# Substitutions in a nanobody against a RelE/ParE family toxin

The surface this nanobody covers is built from neighbouring strands with helices and loops beside them, and it mixes hydrophobic and charged side chains. It belongs to a RelE/ParE family toxin from a type II toxin-antitoxin system of Methanosarcinales.

Target sequence: MSFDVLVLPELFDRIPSELKQHIKSAIKELNDPFPGSGGNKKEIKGAGKVSYRLRVGNFRIFYNVDKDEKKVYVFDILTAEQAHKKYGRL

Starting nanobody: QLQLVESGGGLVQPGGSLRLSCEASGFQSSNLDMGWYRQAPGKQRELVAFIFGNSNPVYADSVKGRFTISRDNAKNTVYLQMNSLRPEDTAIYYCATLEFQNAGGLSTKRYWGKGTPVTVSS

A model of the two together, with the target as the first chain:
Amino acid sequence: MSFDVLVLPELFDRIPSELKQHIKSAIKELNDPFPGSGGNKKEIKGAGKVSYRLRVGNFRIFYNVDKDEKKVYVFDILTAEQAHKKYGRL
Amino acid sequence: QLQLVESGGGLVQPGGSLRLSCEASGFQSSNLDMGWYRQAPGKQRELVAFIFGNSNPVYADSVKGRFTISRDNAKNTVYLQMNSLRPEDTAIYYCATLEFQNAGGLSTKRYWGKGTPVTVSS
């Protein structure tokens, strides 16, 4: 059972071209969006909405999960430095 | 008949504010994924702000802190509050939706409104 993953193509505009395919492949694996033993996926607490972070090298991919619709919404793709500045250390 | 109807554009002085609205009709789904793009003369259409269902909004860097996207949960209506407007915000603002075509995949099909012009000038 897998989730549909939605991401606007514009979120990739700032990613170095050599890393775009790697990051796209990682985002597609969010069809299984919940944290496992590996630690790459982490729930982010606060604000009322359930949000998650996927770590891919120096990038952090932020997403929401709608269990009822079985959808994953990627809403931010940031470097670790940008993510720390915007959301704190995650 | 699928329609996206924008309103609220106009002429405003720098530092001013406008609120855009977009109402979707004729779509079979409620809670459409909706947002705003803009196109200045001679430039490519660019993302401004977008909401998927009930997710956190996505914003272009150029508008963060100045623009706020919101939606009416009871309707397929999305709003863009534009504050601290600058001449570089001058563009035609287009409402857009993503129509999800297939389960289990990425959806990239977009429907576009006709646009509402925004001019920021002294």
């Amino acid at each position: 059972m897998s989730f549909d993953v939605l991401v606007l193509p514009e979120l990739f505009d700032r990613i170095p071209s050599e890393l775009k395919q790697h990051i796209k492949s990682a985002i597609k694996e969010l069809n299984d969006p919940f944290p496992g033993s590996g630690g790459n996926k982490k729930e982010i607490k606060g604000a009322g909405k359930v949000s998650y972070r996927l770590r891919v090298g120096n990038f952090r991919i932020f997403y929401n999960v709608d269990k009822d619709e079985k959808k994953v919404y990627v809403f931010d793709i940031l470097t670790a430095e940008q993510a720390h500045k915007k959301y704190g250390r995650l | 008949q699928l329609q996206l109807v924008e309103s609220g554009g106009g002429l405003v002085q720098p530092g001013g504010s406008l609120r855009l609205s977009c109402e979707a009709s004729g779509f079979q789904s409620s809670n459409l994924d909706m947002g705003w793009y803009r196109q200045a003369p001679g430039k490519q259409r660019e993302l401004v702000a977008f909401i998927f269902g009930n997710s956190n909004p996505v914003y272009a860097d150029s508008v963060k802190g100045r623009f706020t996207i919101s939606r009416d949960n009871a309707k397929n209506t999305v709003y863009l509050q534009m504050n601290s407007l600058r001449p570089e915000d001058t563009a035609i603002y287009y409402c857009a939706t993503l129509e999800f075509q297939n389960a289990g995949g990425l959806s990239t099909k977009r429907y576009w409104g006709k646009g509402t012009p925004v001019t920021v000038s002294s």

Residues are numbered sequentially along each chain, without an antibody numbering scheme. All structures and outcomes here are computed, not measured, and real binding may differ.

## N54R

Q: Binder N54, in CDR2, makes a backbone hydrogen bond to target K49. How would N54R fare against the starting design?

A: Likely on par, so the start is retained. R54 keeps that bond and adds a salt bridge to target D66, while binder G104 loses its backbone bond to target D4. These changes may offset each other.

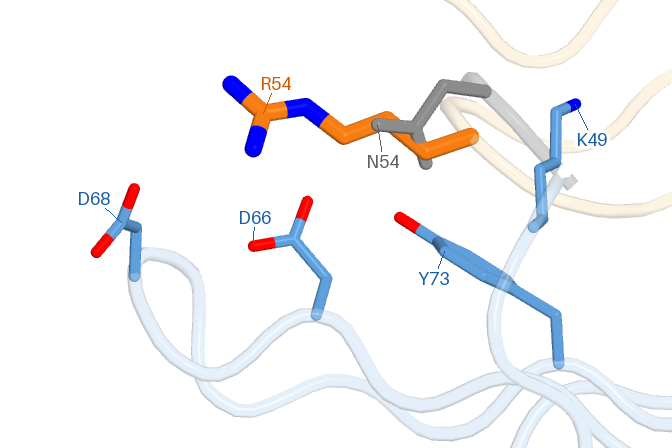
N54R, with the old side chain gray, the new one orange, and target K49, D66, D68 and Y73 blue. Throughout, dashed lines are the polar contacts of just the one model drawn; the description keeps to bonds found in a majority of the models.

## F50D

Q: Binder F50, in CDR2, rests against target L8. Which way does affinity move with F50D?

A: Downward, by prediction, and F50 stays. The mutant cannot be placed reliably, but a charged carboxylate is probably a poor partner for leucine.

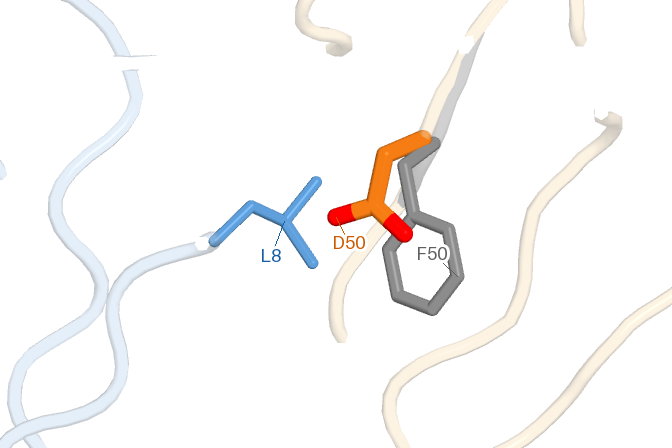
F50D, overlaid on the earlier design's pose, with target L8.

## S55Q

Q: In CDR2, binder S55 touches target Y73 and makes a backbone hydrogen bond to K49. Does binding go down after S55Q?

A: Yes, predicted binding falls, so serine is kept. No dependable pose emerges; the longer glutamine may not fit here.

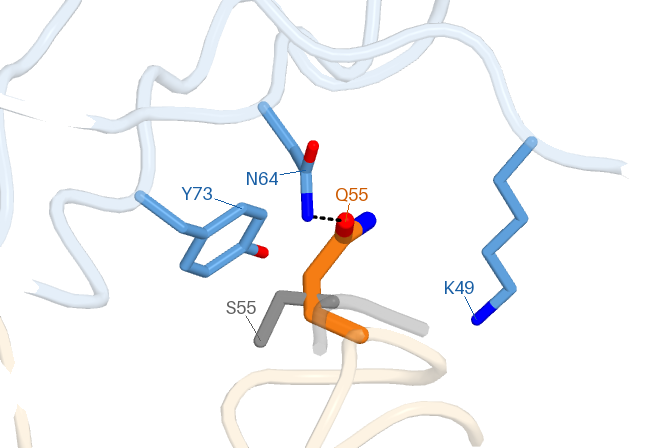
S55Q with target K49, N64 and Y73.

## V58P

Q: Binder V58, in CDR2, lies against target L8 and F75. Where does V58P land relative to the best design so far?

A: Below it in predicted binding, and it is dropped. Its placement is uncertain. Proline lacks a backbone amide hydrogen and restricts the chain, which may distort this segment.

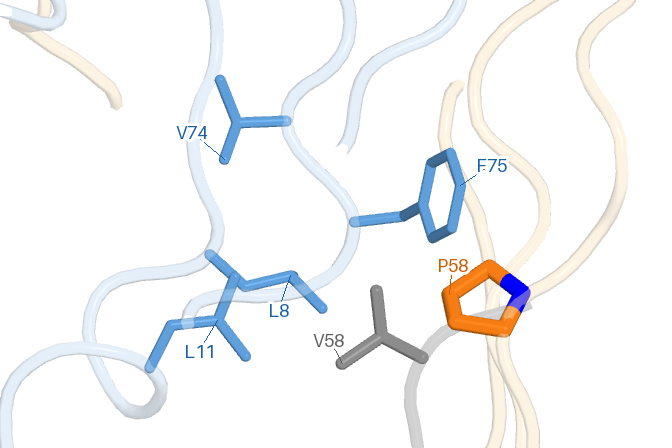
V58P with target L8, L11, V74 and F75.

## F52E

Q: The ring of binder F52, in CDR2, contacts target L6, V7, L8 and Y73. Does F52E reduce affinity?

A: Yes, computed affinity decreases, and the start still leads. The binding geometry is unresolved, but putting a charge against this largely hydrophobic patch is probably costly.

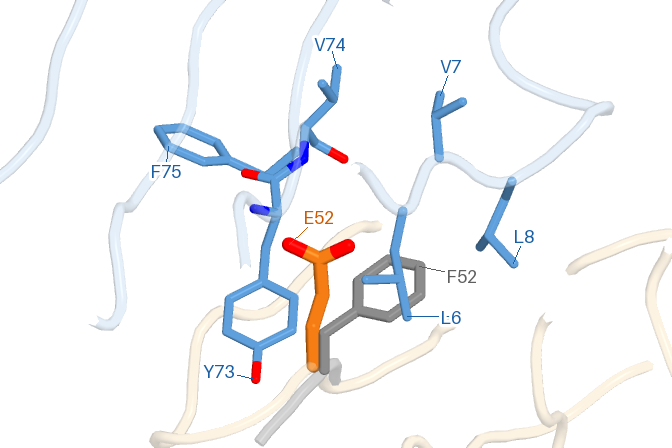
F52E, overlaid on the earlier design's pose, with target L6, V7, L8, Y73, V74 and F75.

## G53S

Q: Binder G53, in CDR2, only grazes target Y73. How would a binder carrying G53S fare?

A: About the same, by prediction, so glycine stays. S53 hydrogen-bonds to Y73, and binder N54 and S55 gain bonds to target D66 and N64, respectively. However, binder F52 loses its packing against target L6 and V7, and binder G104 its bond to target D4, perhaps cancelling the gains.

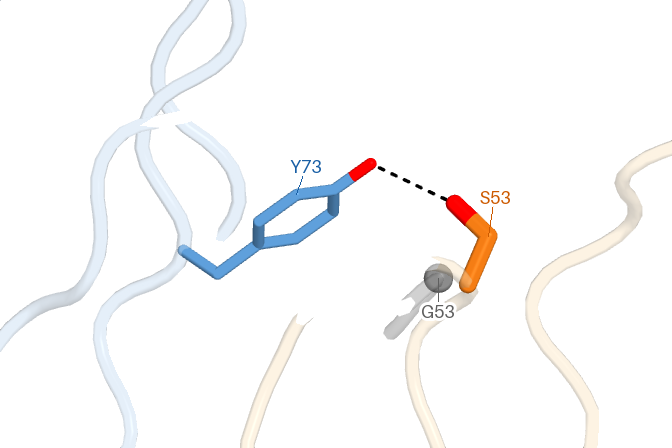
G53S with target Y73.

## D33N

Q: Binder D33, in CDR1, lightly brushes target L6 and Y73. In which direction does D33N move affinity?

A: Upward, by prediction, making this the best design so far. N33 touches the same residues just as lightly, so the contacts do not explain the gain. Removing a charge beside a hydrophobic patch may help.

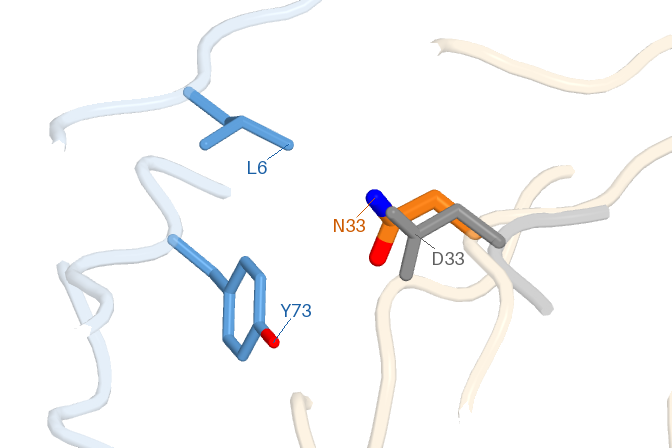
D33N with target L6 and Y73.

## V58W

Q: With N33 in place, binder V58 still meets target L8 and F75. Does binding drop after V58W?

A: No, it is expected to stay level, and valine is kept. W58 leans on target L11 instead, apparently trading one hydrophobic contact area for another.

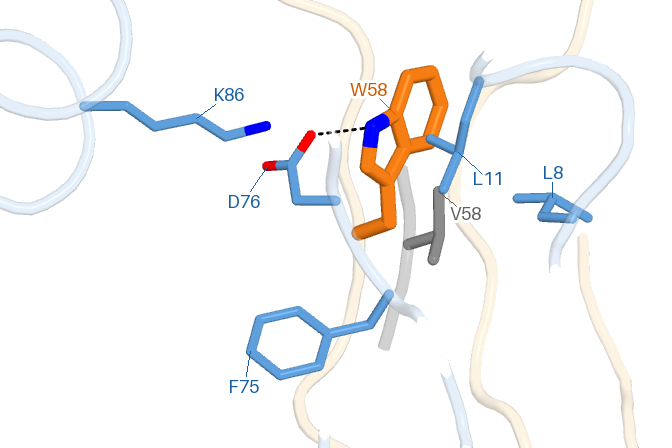
V58W with target L8, L11, F75, D76 and K86.

## N54Q

Q: Binder N54 still has its backbone bond to target K49. Where does N54Q land against the D33N design?

A: On par in predicted binding, and it is not adopted. The bond persists, plausibly because it needs no particular side chain. Binder L106 gains contact with target F12 without evident benefit.

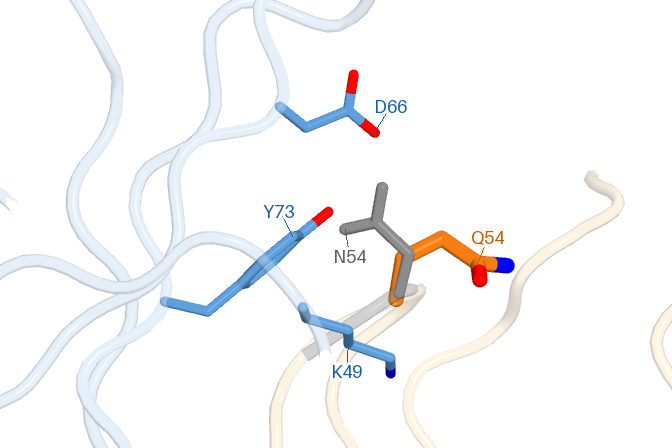
N54Q with target K49, D66 and Y73.

## F52Y

Q: Binder F52 sits against target L6, V7, L8 and Y73. Does F52Y reduce affinity?

A: No, modelled affinity increases, and Y52 is carried forward with N33. Tyrosine keeps those contacts, adds target V74, and hydrogen-bonds to the backbone of L8 and V74. Its hydroxyl probably satisfies backbone groups while the ring preserves the hydrophobic fit.

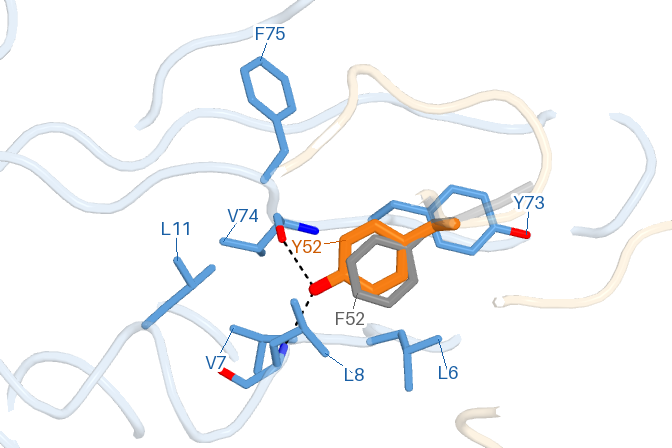
F52Y with target L6, V7, L8, L11, Y73, V74 and F75.

## Y52T

Q: Binder Y52 now combines ring packing with bonds to the target backbone at L8 and V74. How would Y52T fare?

A: Far worse, by prediction, so tyrosine stays. No trustworthy pose results. Threonine has a hydroxyl too, but is probably too short to fill the space or reach those backbone groups.

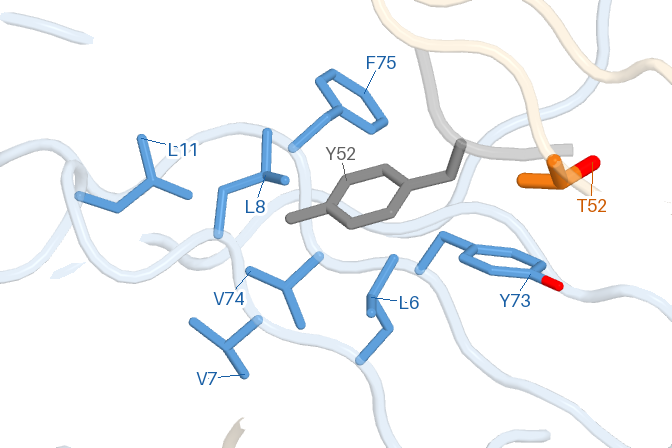
Y52T with target L6, V7, L8, L11, Y73, V74 and F75.

## A103K

Q: Binder A103, in CDR3, makes only glancing contact with target D4. Which way does affinity move with A103K?

A: Predicted affinity stays put, and alanine remains. K103 hardly touches D4 and forms no salt bridge, despite their opposite charges. Elsewhere, binder K64 comes near the similarly charged target R14.

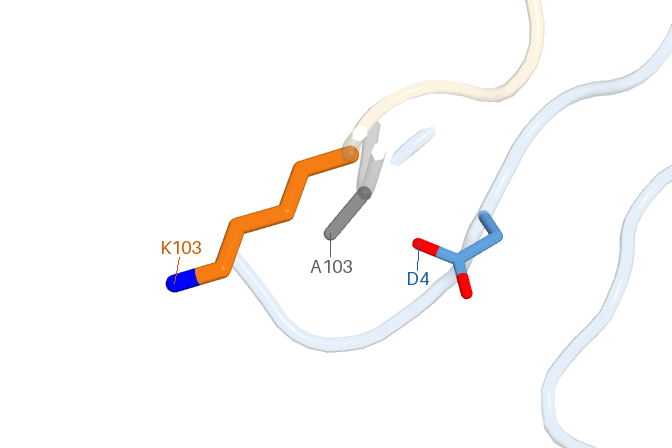
A103K with target D4.

## R110Y

Q: Binder R110, in CDR3, forms a salt bridge with target E10. Does binding go down after R110Y?

A: No, predicted binding rises greatly, and Y110 joins N33 and Y52. Tyrosine hydrogen-bonds to E10. Binder F100 gains packing against target V7, and binder T108 against target P9, although binder G104 loses its bond to target D4. The gain may come from CDR3 settling better against the target.

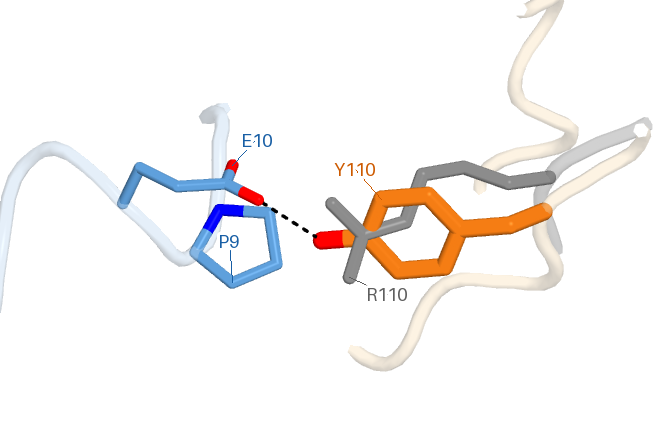
R110Y with target P9 and E10.

## Y110I

Q: Binder Y110 donates a hydrogen bond to target E10. Where does Y110I land relative to the best design so far?

A: Far below it in computed binding, and it is discarded. The mutant has no reliable placement. Isoleucine's side chain cannot hydrogen-bond to E10, and its branched shape may also unsettle CDR3.

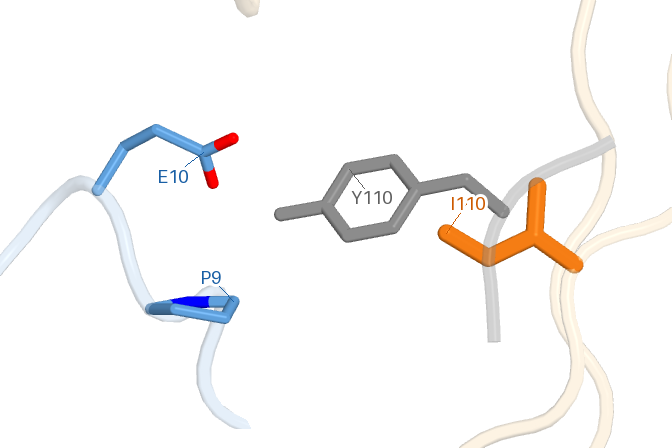
Y110I with target P9 and E10.

## Y52V

Q: Binder Y52 spans target L6, V7, L8, Y73 and V74, bonding to the backbone there. Does Y52V reduce affinity?

A: Yes, expected affinity falls sharply, so Y52 is retained. Valine keeps only the Y73 contact and neither hydrogen bond, and binder L106 loses contact with target V7. Hydrophobicity without reach seems insufficient here.

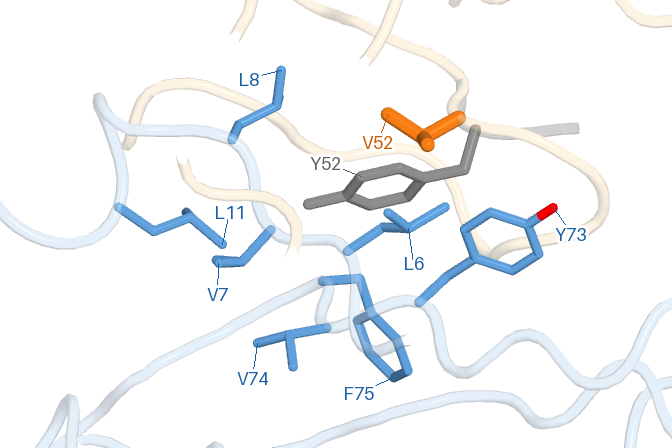
Y52V with target L6, V7, L8, L11, Y73, V74 and F75.

## S55M

Q: In the best design so far, binder S55 rests on target Y73. How would S55M fare?

A: Far worse, by prediction, and it is not kept. M55 contacts target N64 and F75 instead, and the binder shifts. Its N33 gains packing with target L6, and its L98 with L6 and L8, but its L47 leaves target L8 and E10, and its Y52 leaves V7. As with glutamine, extra length may disrupt the fit.

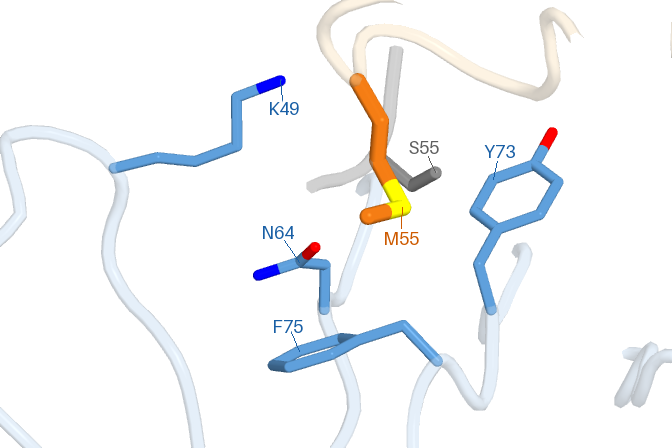
S55M with target K49, N64, Y73 and F75.

## The design carrying D33N, F52Y and R110Y

The overall best design combines these three substitutions. It is predicted to bind far better than the start, and its interface is modelled with confidence.

Final sequence: QLQLVESGGGLVQPGGSLRLSCEASGFQSSNLNMGWYRQAPGKQRELVAFIYGNSNPVYADSVKGRFTISRDNAKNTVYLQMNSLRPEDTAIYYCATLEFQNAGGLSTKYYWGKGTPVTVSS

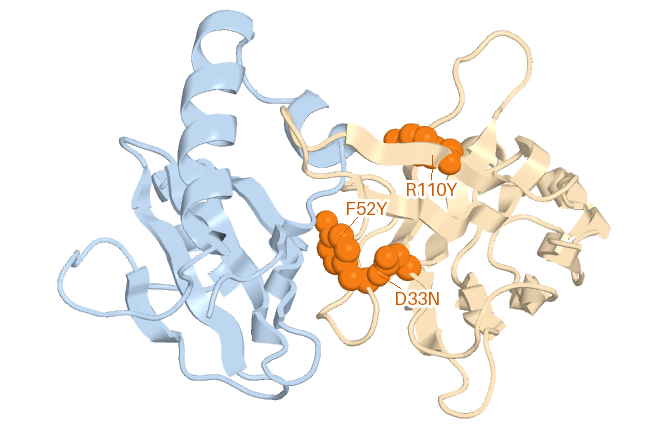
The final complex, with the target pale blue, the binder pale orange, and the side chains changed from the start as orange spheres.

## What this target wants

The predictions favor hydrophobic cover for target L6, V7, L8, Y73 and F75, supplied by binder L47, F50, Y52, V58, F100 and L106. Tyrosine does best of the residues tried at binder position 52, probably because it both packs and bonds to the target backbone. It also does best at 110, where it joins framework Y37 in hydrogen-bonding to target E10.

On the binder, the predictions also favor neutral asparagine over aspartate at 33 and a small serine at 55. They tolerate serine at 53, arginine or glutamine at 54, tryptophan at 58 and lysine at 103, without reward. They argue against acidic residues at 50 and 52, short side chains at 52, long ones at 55, proline at 58 and isoleucine at 110.